User: A tryptophan on a helix of oligoribonuclease stands out at this site, among charged residues and neighboring loops.

The target is: MPAEQNLIWVDLEMTGLVPEEHRVIEIATIVTDSALNELAQGPVLAIHQSDAELSKMDEWNVNTHTGSGLVDRVKSSGLDEGAAVSETLAFLKEWVSAGASPMCGNSICQDRRFMARHMPELEAYFHYRNLDVSTLKILANLWRPDLPRAPKTGTHQALEDIRESIVELRHYREHFIRVN

The starting minibinder is: NLEKFEELREQYLLRQGMYEDDVDVILWKAEQDGSGFDEEVQAKLAAAREMFEKLAQKIFEKMAALQ

Structure prediction before any mutation:
Amino acid sequence: MPAEQNLIWVDLEMTGLVPEEHRVIEIATIVTDSALNELAQGPVLAIHQSDAELSKMDEWNVNTHTGSGLVDRVKSSGLDEGAAVSETLAFLKEWVSAGASPMCGNSICQDRRFMARHMPELEAYFHYRNLDVSTLKILANLWRPDLPRAPKTGTHQALEDIRESIVELRHYREHFIRVN
Amino acid sequence: NLEKFEELREQYLLRQGMYEDDVDVILWKAEQDGSGFDEEVQAKLAAAREMFEKLAQKIFEKMAALQ
């Protein structure tokens, strides 16, 4: 059953930085409760894109997505953007009511710009607010530069990046934010 | 052209943030391994910086072409 305080965590992988020029190639979601306990893992979906779209990747994107194996998964995927939206929404509807959760993640405004342009039905499923862990990262760097470093593996795989964002938020809850 | 300059500036800032994240990964892993600031870590940091500088240079070239 959906709960009003469940949180949807999202990460997208893209072919580049510009929503008008580049495409989403992977989406993953995780649902947590309000205490940041993982309740469910959504489908991890590689989204098919043409060779023409993939050719727009710069050297960083090529190295990262080839190294992670994502390029191969994208080329072999049978899912277009619409199918990926449908599968993701089917999962989310089991756990979170429409409009109930902000979009949670790291630097999530960038992900939301891509989603609004290419996956508008999915974008509309979230509350209009974001829960962006990078905001806390900015504040911690400004006010607690001595804070121990949050765990970070840097795999650039969407699901693992989500879990790292959740761990990072827990790190700030434990060491930076007063929750009394 | 002003709008295009701001788009390129935004791309530069996003790349800078990604570079900073790469550095954080390298340093966290070195901390876990107990390796400190050895030659291998320095090489990884240099490679991350070189990638960022290469990408930033392409952005600067696009900005210069707008003038």

How do they fit together?

Expert: All structures and binding effects here are inferred by computation, not observed. The binder's first helix runs past target Leu17 and Trp60 to a loop spanning Arg149 to Gly154. Its second helix meets target Asp58, Glu59 and Trp60.

User: If we put Leu14Ile/Lys54Arg into the binder, does it hold on any differently?

Expert: Yes, it is predicted to hold on better, and becomes the current lead. Binder Ile14 still rests against target Leu17, while binder Arg54 keeps the salt bridge to target Glu59 without the lysine's packing. Binder Arg15 gains contact with target Trp60. These conservative changes may refine the fit, but neither earns credit alone.

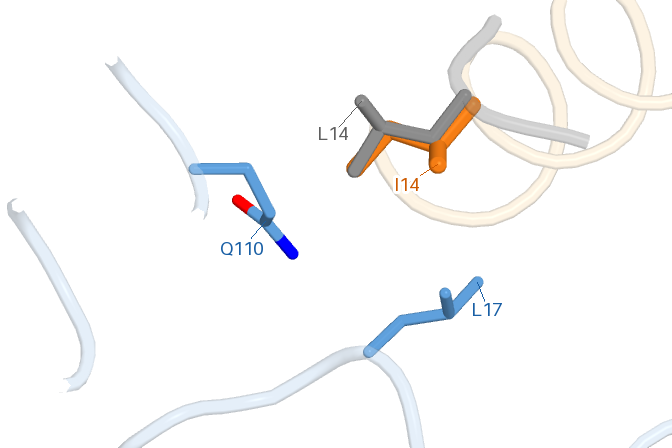
Leu14Ile is shown near target Leu17 and Gln110, with the old side chain gray, the new one orange and target residues blue. Only one of the repeated predictions is pictured each time, with dashes for its possible hydrogen bonds; the text follows the consensus of the predictions, so the two can differ.

User: What's the likely effect of Glu10Leu/Ala46Gln?

Expert: A predicted loss in binding, so neither mutation is kept. Uncharged binder Leu10 cannot form the glutamate's salt bridge to target Arg113, and binder position 46 has no steady contact either way. The lost bridge may contribute, though this mutant doesn't isolate it.

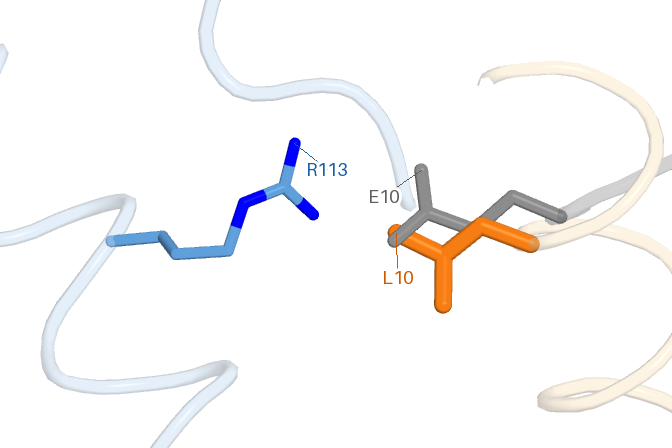
Glu10Leu is shown beside target Arg113.

User: How does Glu40Ala/Glu50Asp stack up against the current lead?

Expert: Roughly level in predicted binding, so the lead stays. Both positions lie on the binder's second helix and neither steadily touches the target before or after, which probably explains the tolerance.

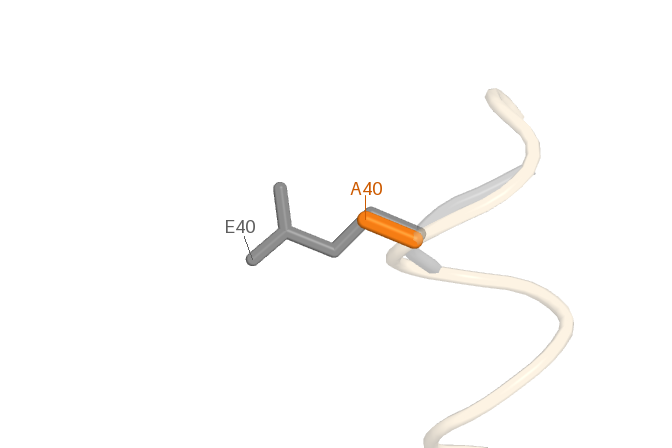
Glu40Ala is shown with no target residue close enough to draw.

User: Does Val25Ala/Lys29Pro/Glu39Pro change the binder's hold?

Expert: Yes, its predicted hold is far weaker, and the mutant is dropped. In the lead, binder Val25 lies against target Lys152, Thr153 and Gly154, binder Lys29 hydrogen-bonds to the target's Thr153 backbone, and binder Glu39 has no steady partner. The mutant cannot be placed reliably, so the cause is unresolved.

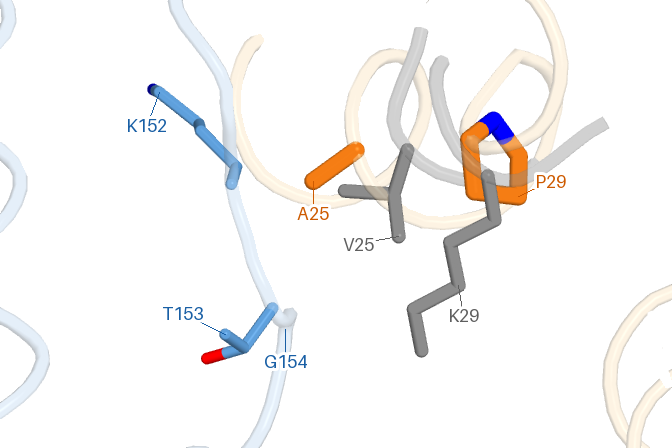
Val25Ala/Lys29Pro is shown with target Lys152, Thr153 and Gly154.

User: What should we expect from Met18Gln/Glu31Asp/Arg54Ala?

Expert: A large predicted loss. Binder Gln18 still touches target Trp60 but is more polar than methionine. The shorter binder Asp31 gives up a salt bridge to target Arg149, and binder Ala54 loses the one to target Glu59. Any of these could contribute.

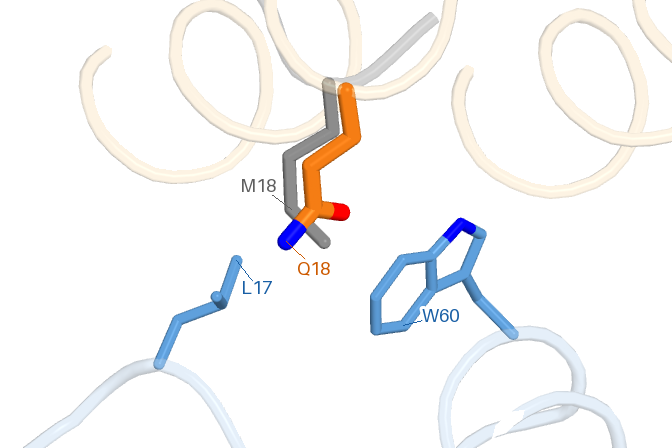
Met18Gln is shown near target Leu17 and Trp60.

User: Where does Ile14Val/Arg15Leu stand against the current lead?

Expert: Far behind in predicted binding. Binder Val14 retains target Leu17 and adds Gln110. Binder Arg15 lies against target Leu17 and Trp60, pairs with Asp58 and hydrogen-bonds to Asn61, whereas its replacement only grazes Leu17. Losing arginine's reach and charge seems the likelier cause.

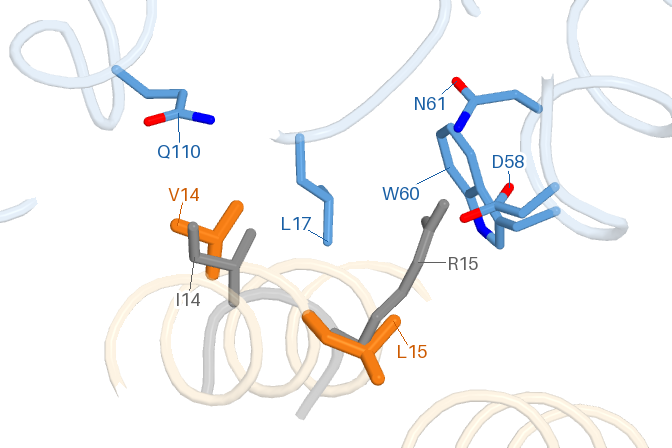
Ile14Val/Arg15Leu is shown with target Leu17, Asp58, Trp60, Asn61 and Gln110.

User: With Gln11Gly/Trp28Leu, does the binder hold on differently?

Expert: Yes, it is expected to lose much of its hold. Binder Trp28 spreads across target Arg149, Pro151, Lys152 and Thr153, while the smaller leucine reaches only Lys152. Binder Gly11 largely gives up the glutamine's contact with target Leu17 and Val18, and may also loosen the helix.

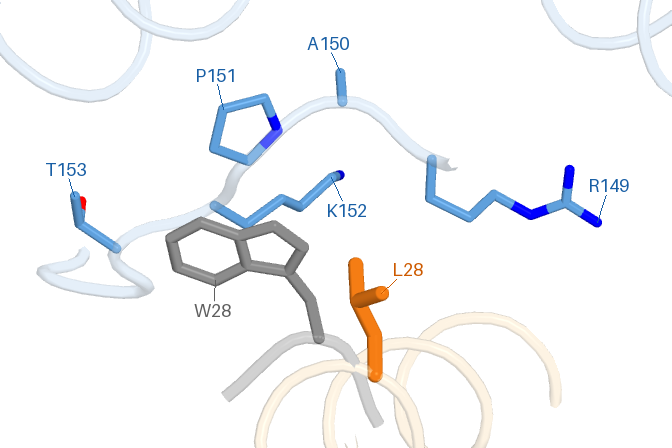
Trp28Leu is shown against the target loop from Arg149 to Thr153.

User: What's the likely effect of Ile14Gln/Leu55Asn?

Expert: A large loss in modelled binding. In the lead, binder Ile14 meets target Leu17, and binder Leu55 meets target Asp58 and Trp60. Polar amides may suit that packing poorly, but no dependable bound arrangement emerges to check this.

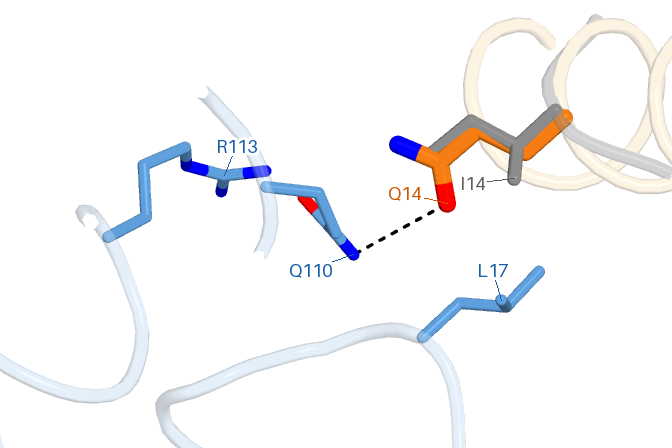
Ile14Gln is shown near target Leu17, Gln110 and Arg113.

User: How does Ile14Trp/Met18Leu/Val25Glu compare with the current lead?

Expert: It is predicted to fall far behind. The original side chains touch target Leu17, Trp60 and the Lys152 loop, respectively. Added bulk, branching or charge could disturb those fits, though the mutant's placement is too uncertain to say which.

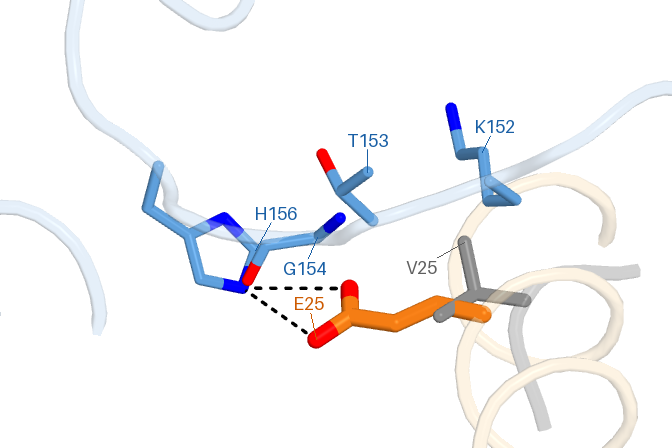
Val25Glu is shown with target Lys152, Thr153, Gly154 and His156.

User: If we swap in Glu10Leu/Gly17Glu/Val25Ala, does the hold change?

Expert: Yes, the predicted hold improves, making this the current lead. Binder Glu17 hydrogen-bonds to target Ser107, where glycine has no steady contact, and binder Asp22 gains a hydrogen bond to target His156. Binder Ala25 keeps only target Lys152, binder Lys29 releases target Thr153, and binder Leu10 again forfeits the bridge to target Arg113. Glu10Leu and Val25Ala both appear in losing mutants, which points toward Gly17Glu or the combination without proving either.

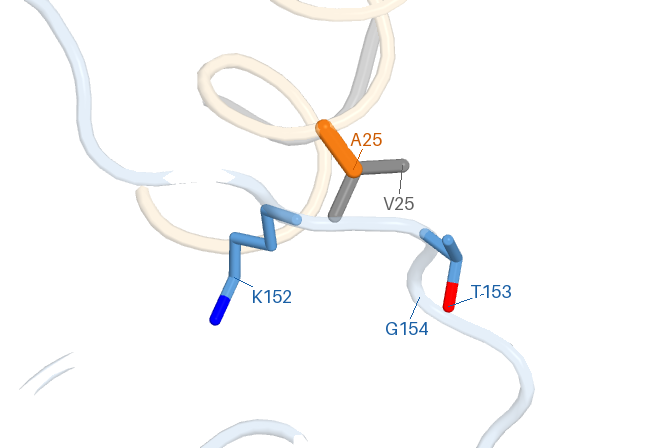
Val25Ala is shown beside target Lys152, Thr153 and Gly154.

User: What is Arg15Ile/Glu31Tyr likely to do?

Expert: Sharply reduce predicted binding. Binder Ile15 merely brushes target Leu17, losing arginine's contacts with target Trp60 and Asp58. Binder Tyr31 loses the salt bridge to target Arg149. Removing charge pairs in separate parts of the site plausibly explains the drop.

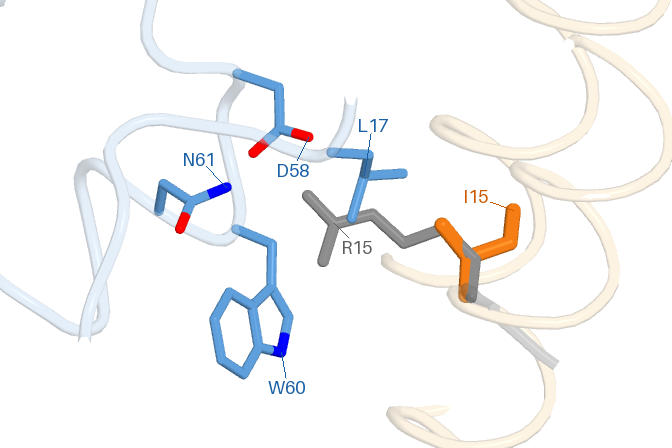
Arg15Ile is shown with target Leu17, Asp58, Trp60 and Asn61.

User: How does Leu10Gln/Trp28Glu stack up against the current lead?

Expert: Far behind in computed binding. Binder position 10 hardly reaches target Arg113 either way. Binder Glu28 loses the tryptophan's packing against target Arg149, Pro151 and Lys152, suggesting that a negative charge cannot replace a broad ring here, even beside basic residues.

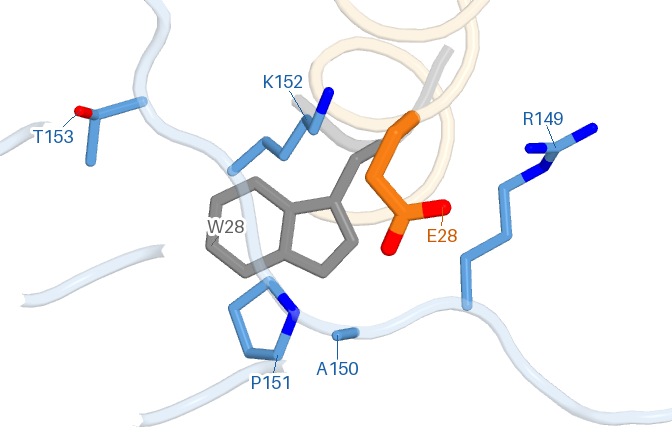
Trp28Glu is shown against target residues Arg149 through Thr153.

User: Does Glu17Gln/Asp22Glu alter the binder's hold?

Expert: Not really; the prediction is about the same, and the lead stays. Binder Gln17 loses the hydrogen bond to target Ser107, and binder Glu22 loses the one to target His156. Neither bond appears essential, so they don't readily explain the current lead's advantage.

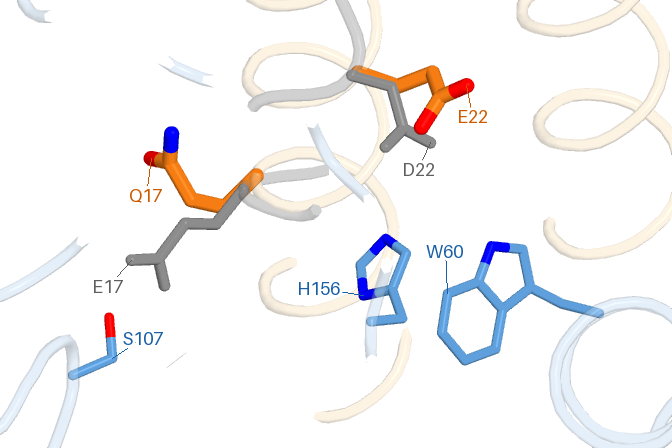
Glu17Gln/Asp22Glu is shown near target Trp60, Ser107 and His156.

User: What's the likely effect of Lys29Pro/Glu39Pro?

Expert: A predicted gain, and this becomes the current lead. Neither replaced residue has a steady target contact, and of the prolines only binder Pro29 even grazes the target, at Lys152 and Thr153. Nearby contacts shift: binder Asp22 trades target His156 for Trp60, binder Asp24 and Ala25 settle against target Arg149 and Thr153 respectively, and binder Trp28 leaves target Lys152.

Proline restricts the backbone and may adjust how the helices sit. Context evidently matters, since this design differs from the much poorer Val25Ala/Lys29Pro/Glu39Pro mutant only by Glu10Leu/Gly17Glu.

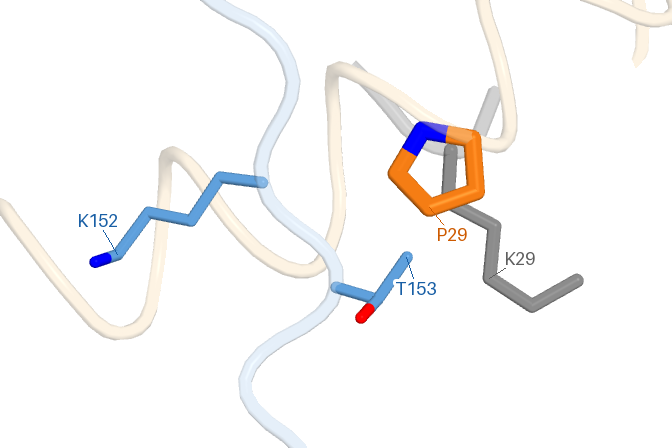
Lys29Pro is shown beside target Lys152 and Thr153.

User: Where does Gln11Tyr/Asp24Trp stand against the current lead?

Expert: Far behind in predicted binding. Binder Tyr11 exchanges contact with target Val18 for a hydrogen bond to target Asp58. Binder Trp24 touches target Arg149 and Lys152 and bonds to the Ala150 backbone, but sacrifices aspartate's salt bridges to target Lys137 and Arg149. The new contacts apparently fail to compensate.

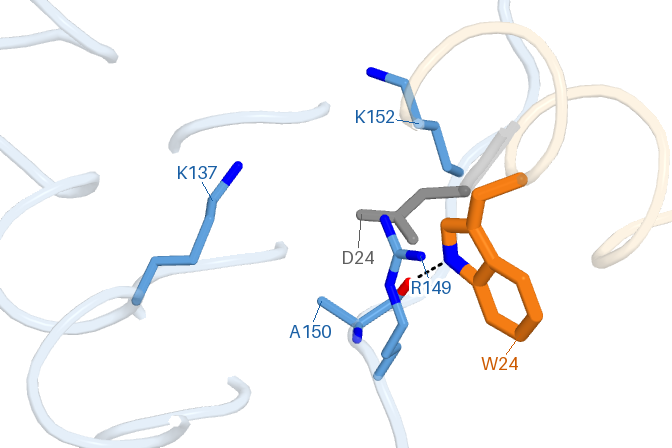
Asp24Trp is shown with target Lys137, Arg149, Ala150 and Lys152.

User: With Gln11Leu/Arg15Met/Glu17Tyr, does the binder hold on differently?

Expert: Yes, its modelled hold is far weaker. In the lead, these positions contact target Leu17, Val18, Asp58, Trp60 and Ser107. The mutant has no trustworthy placement, but methionine cannot form a salt bridge with target Asp58, a possible weakness shared by the other replacements of binder Arg15.

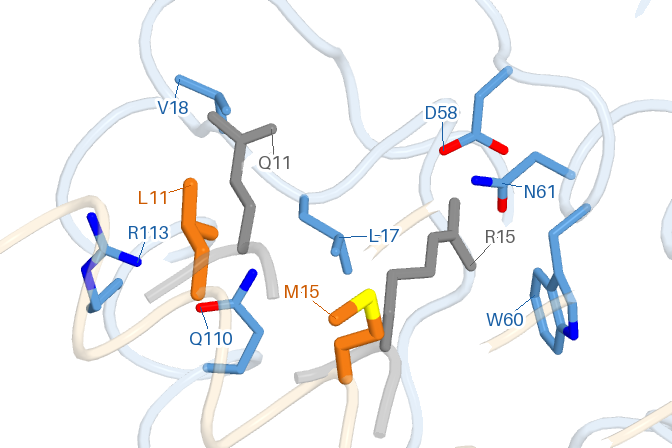
Gln11Leu/Arg15Met is shown with target residues including Leu17, Val18, Asp58 and Trp60.

User: Which design comes out best overall?

Expert: The one carrying Glu10Leu/Leu14Ile/Gly17Glu/Val25Ala/Lys29Pro/Glu39Pro/Lys54Arg, which is predicted to bind far better than the start and has a confidently modelled interface.

Its sequence is: NLEKFEELRLQYLIRQEMYEDDVDAILWPAEQDGSGFDPEVQAKLAAAREMFERLAQKIFEKMAALQ

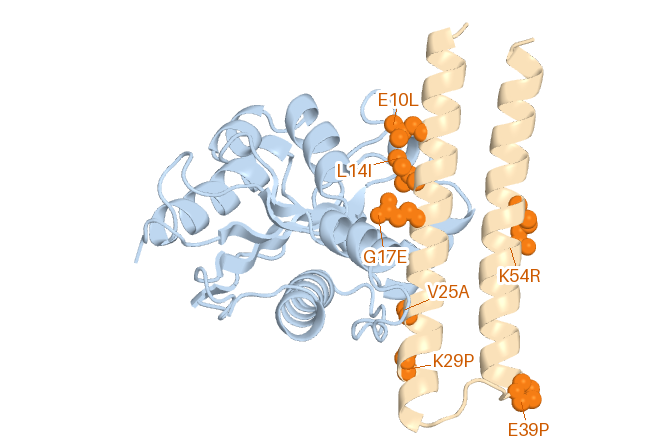
The final complex is shown with the target pale blue, the binder pale orange and side chains that differ from the start as orange spheres.

User: What does this target want from a binder?

Expert: The predictions favor nonpolar packing flanked by matched charges, though individual roles are inferred from combined mutations. Around target Leu17 and Trp60, they favor hydrophobic binder Ile14, Met18 and Leu55, with binder Gln11 reaching target Val18. Long, positive binder Arg15 and Arg54 pair with target Asp58 and Glu59.

Along the target's Arg149 loop, they favor a broad aromatic ring at binder position 28 and a small side chain at 25. Acidic binder Asp21, Asp24 and Glu31 meet the basic patch of target Lys137 and Arg149. Prolines at binder positions 29 and 39 are favored only in a suitable background.

The predictions argue against replacing binder Arg15 with a nonpolar residue, shrinking binder Trp28, making the hydrophobic contacts polar, or trading the charge of binder Asp24 for bulk.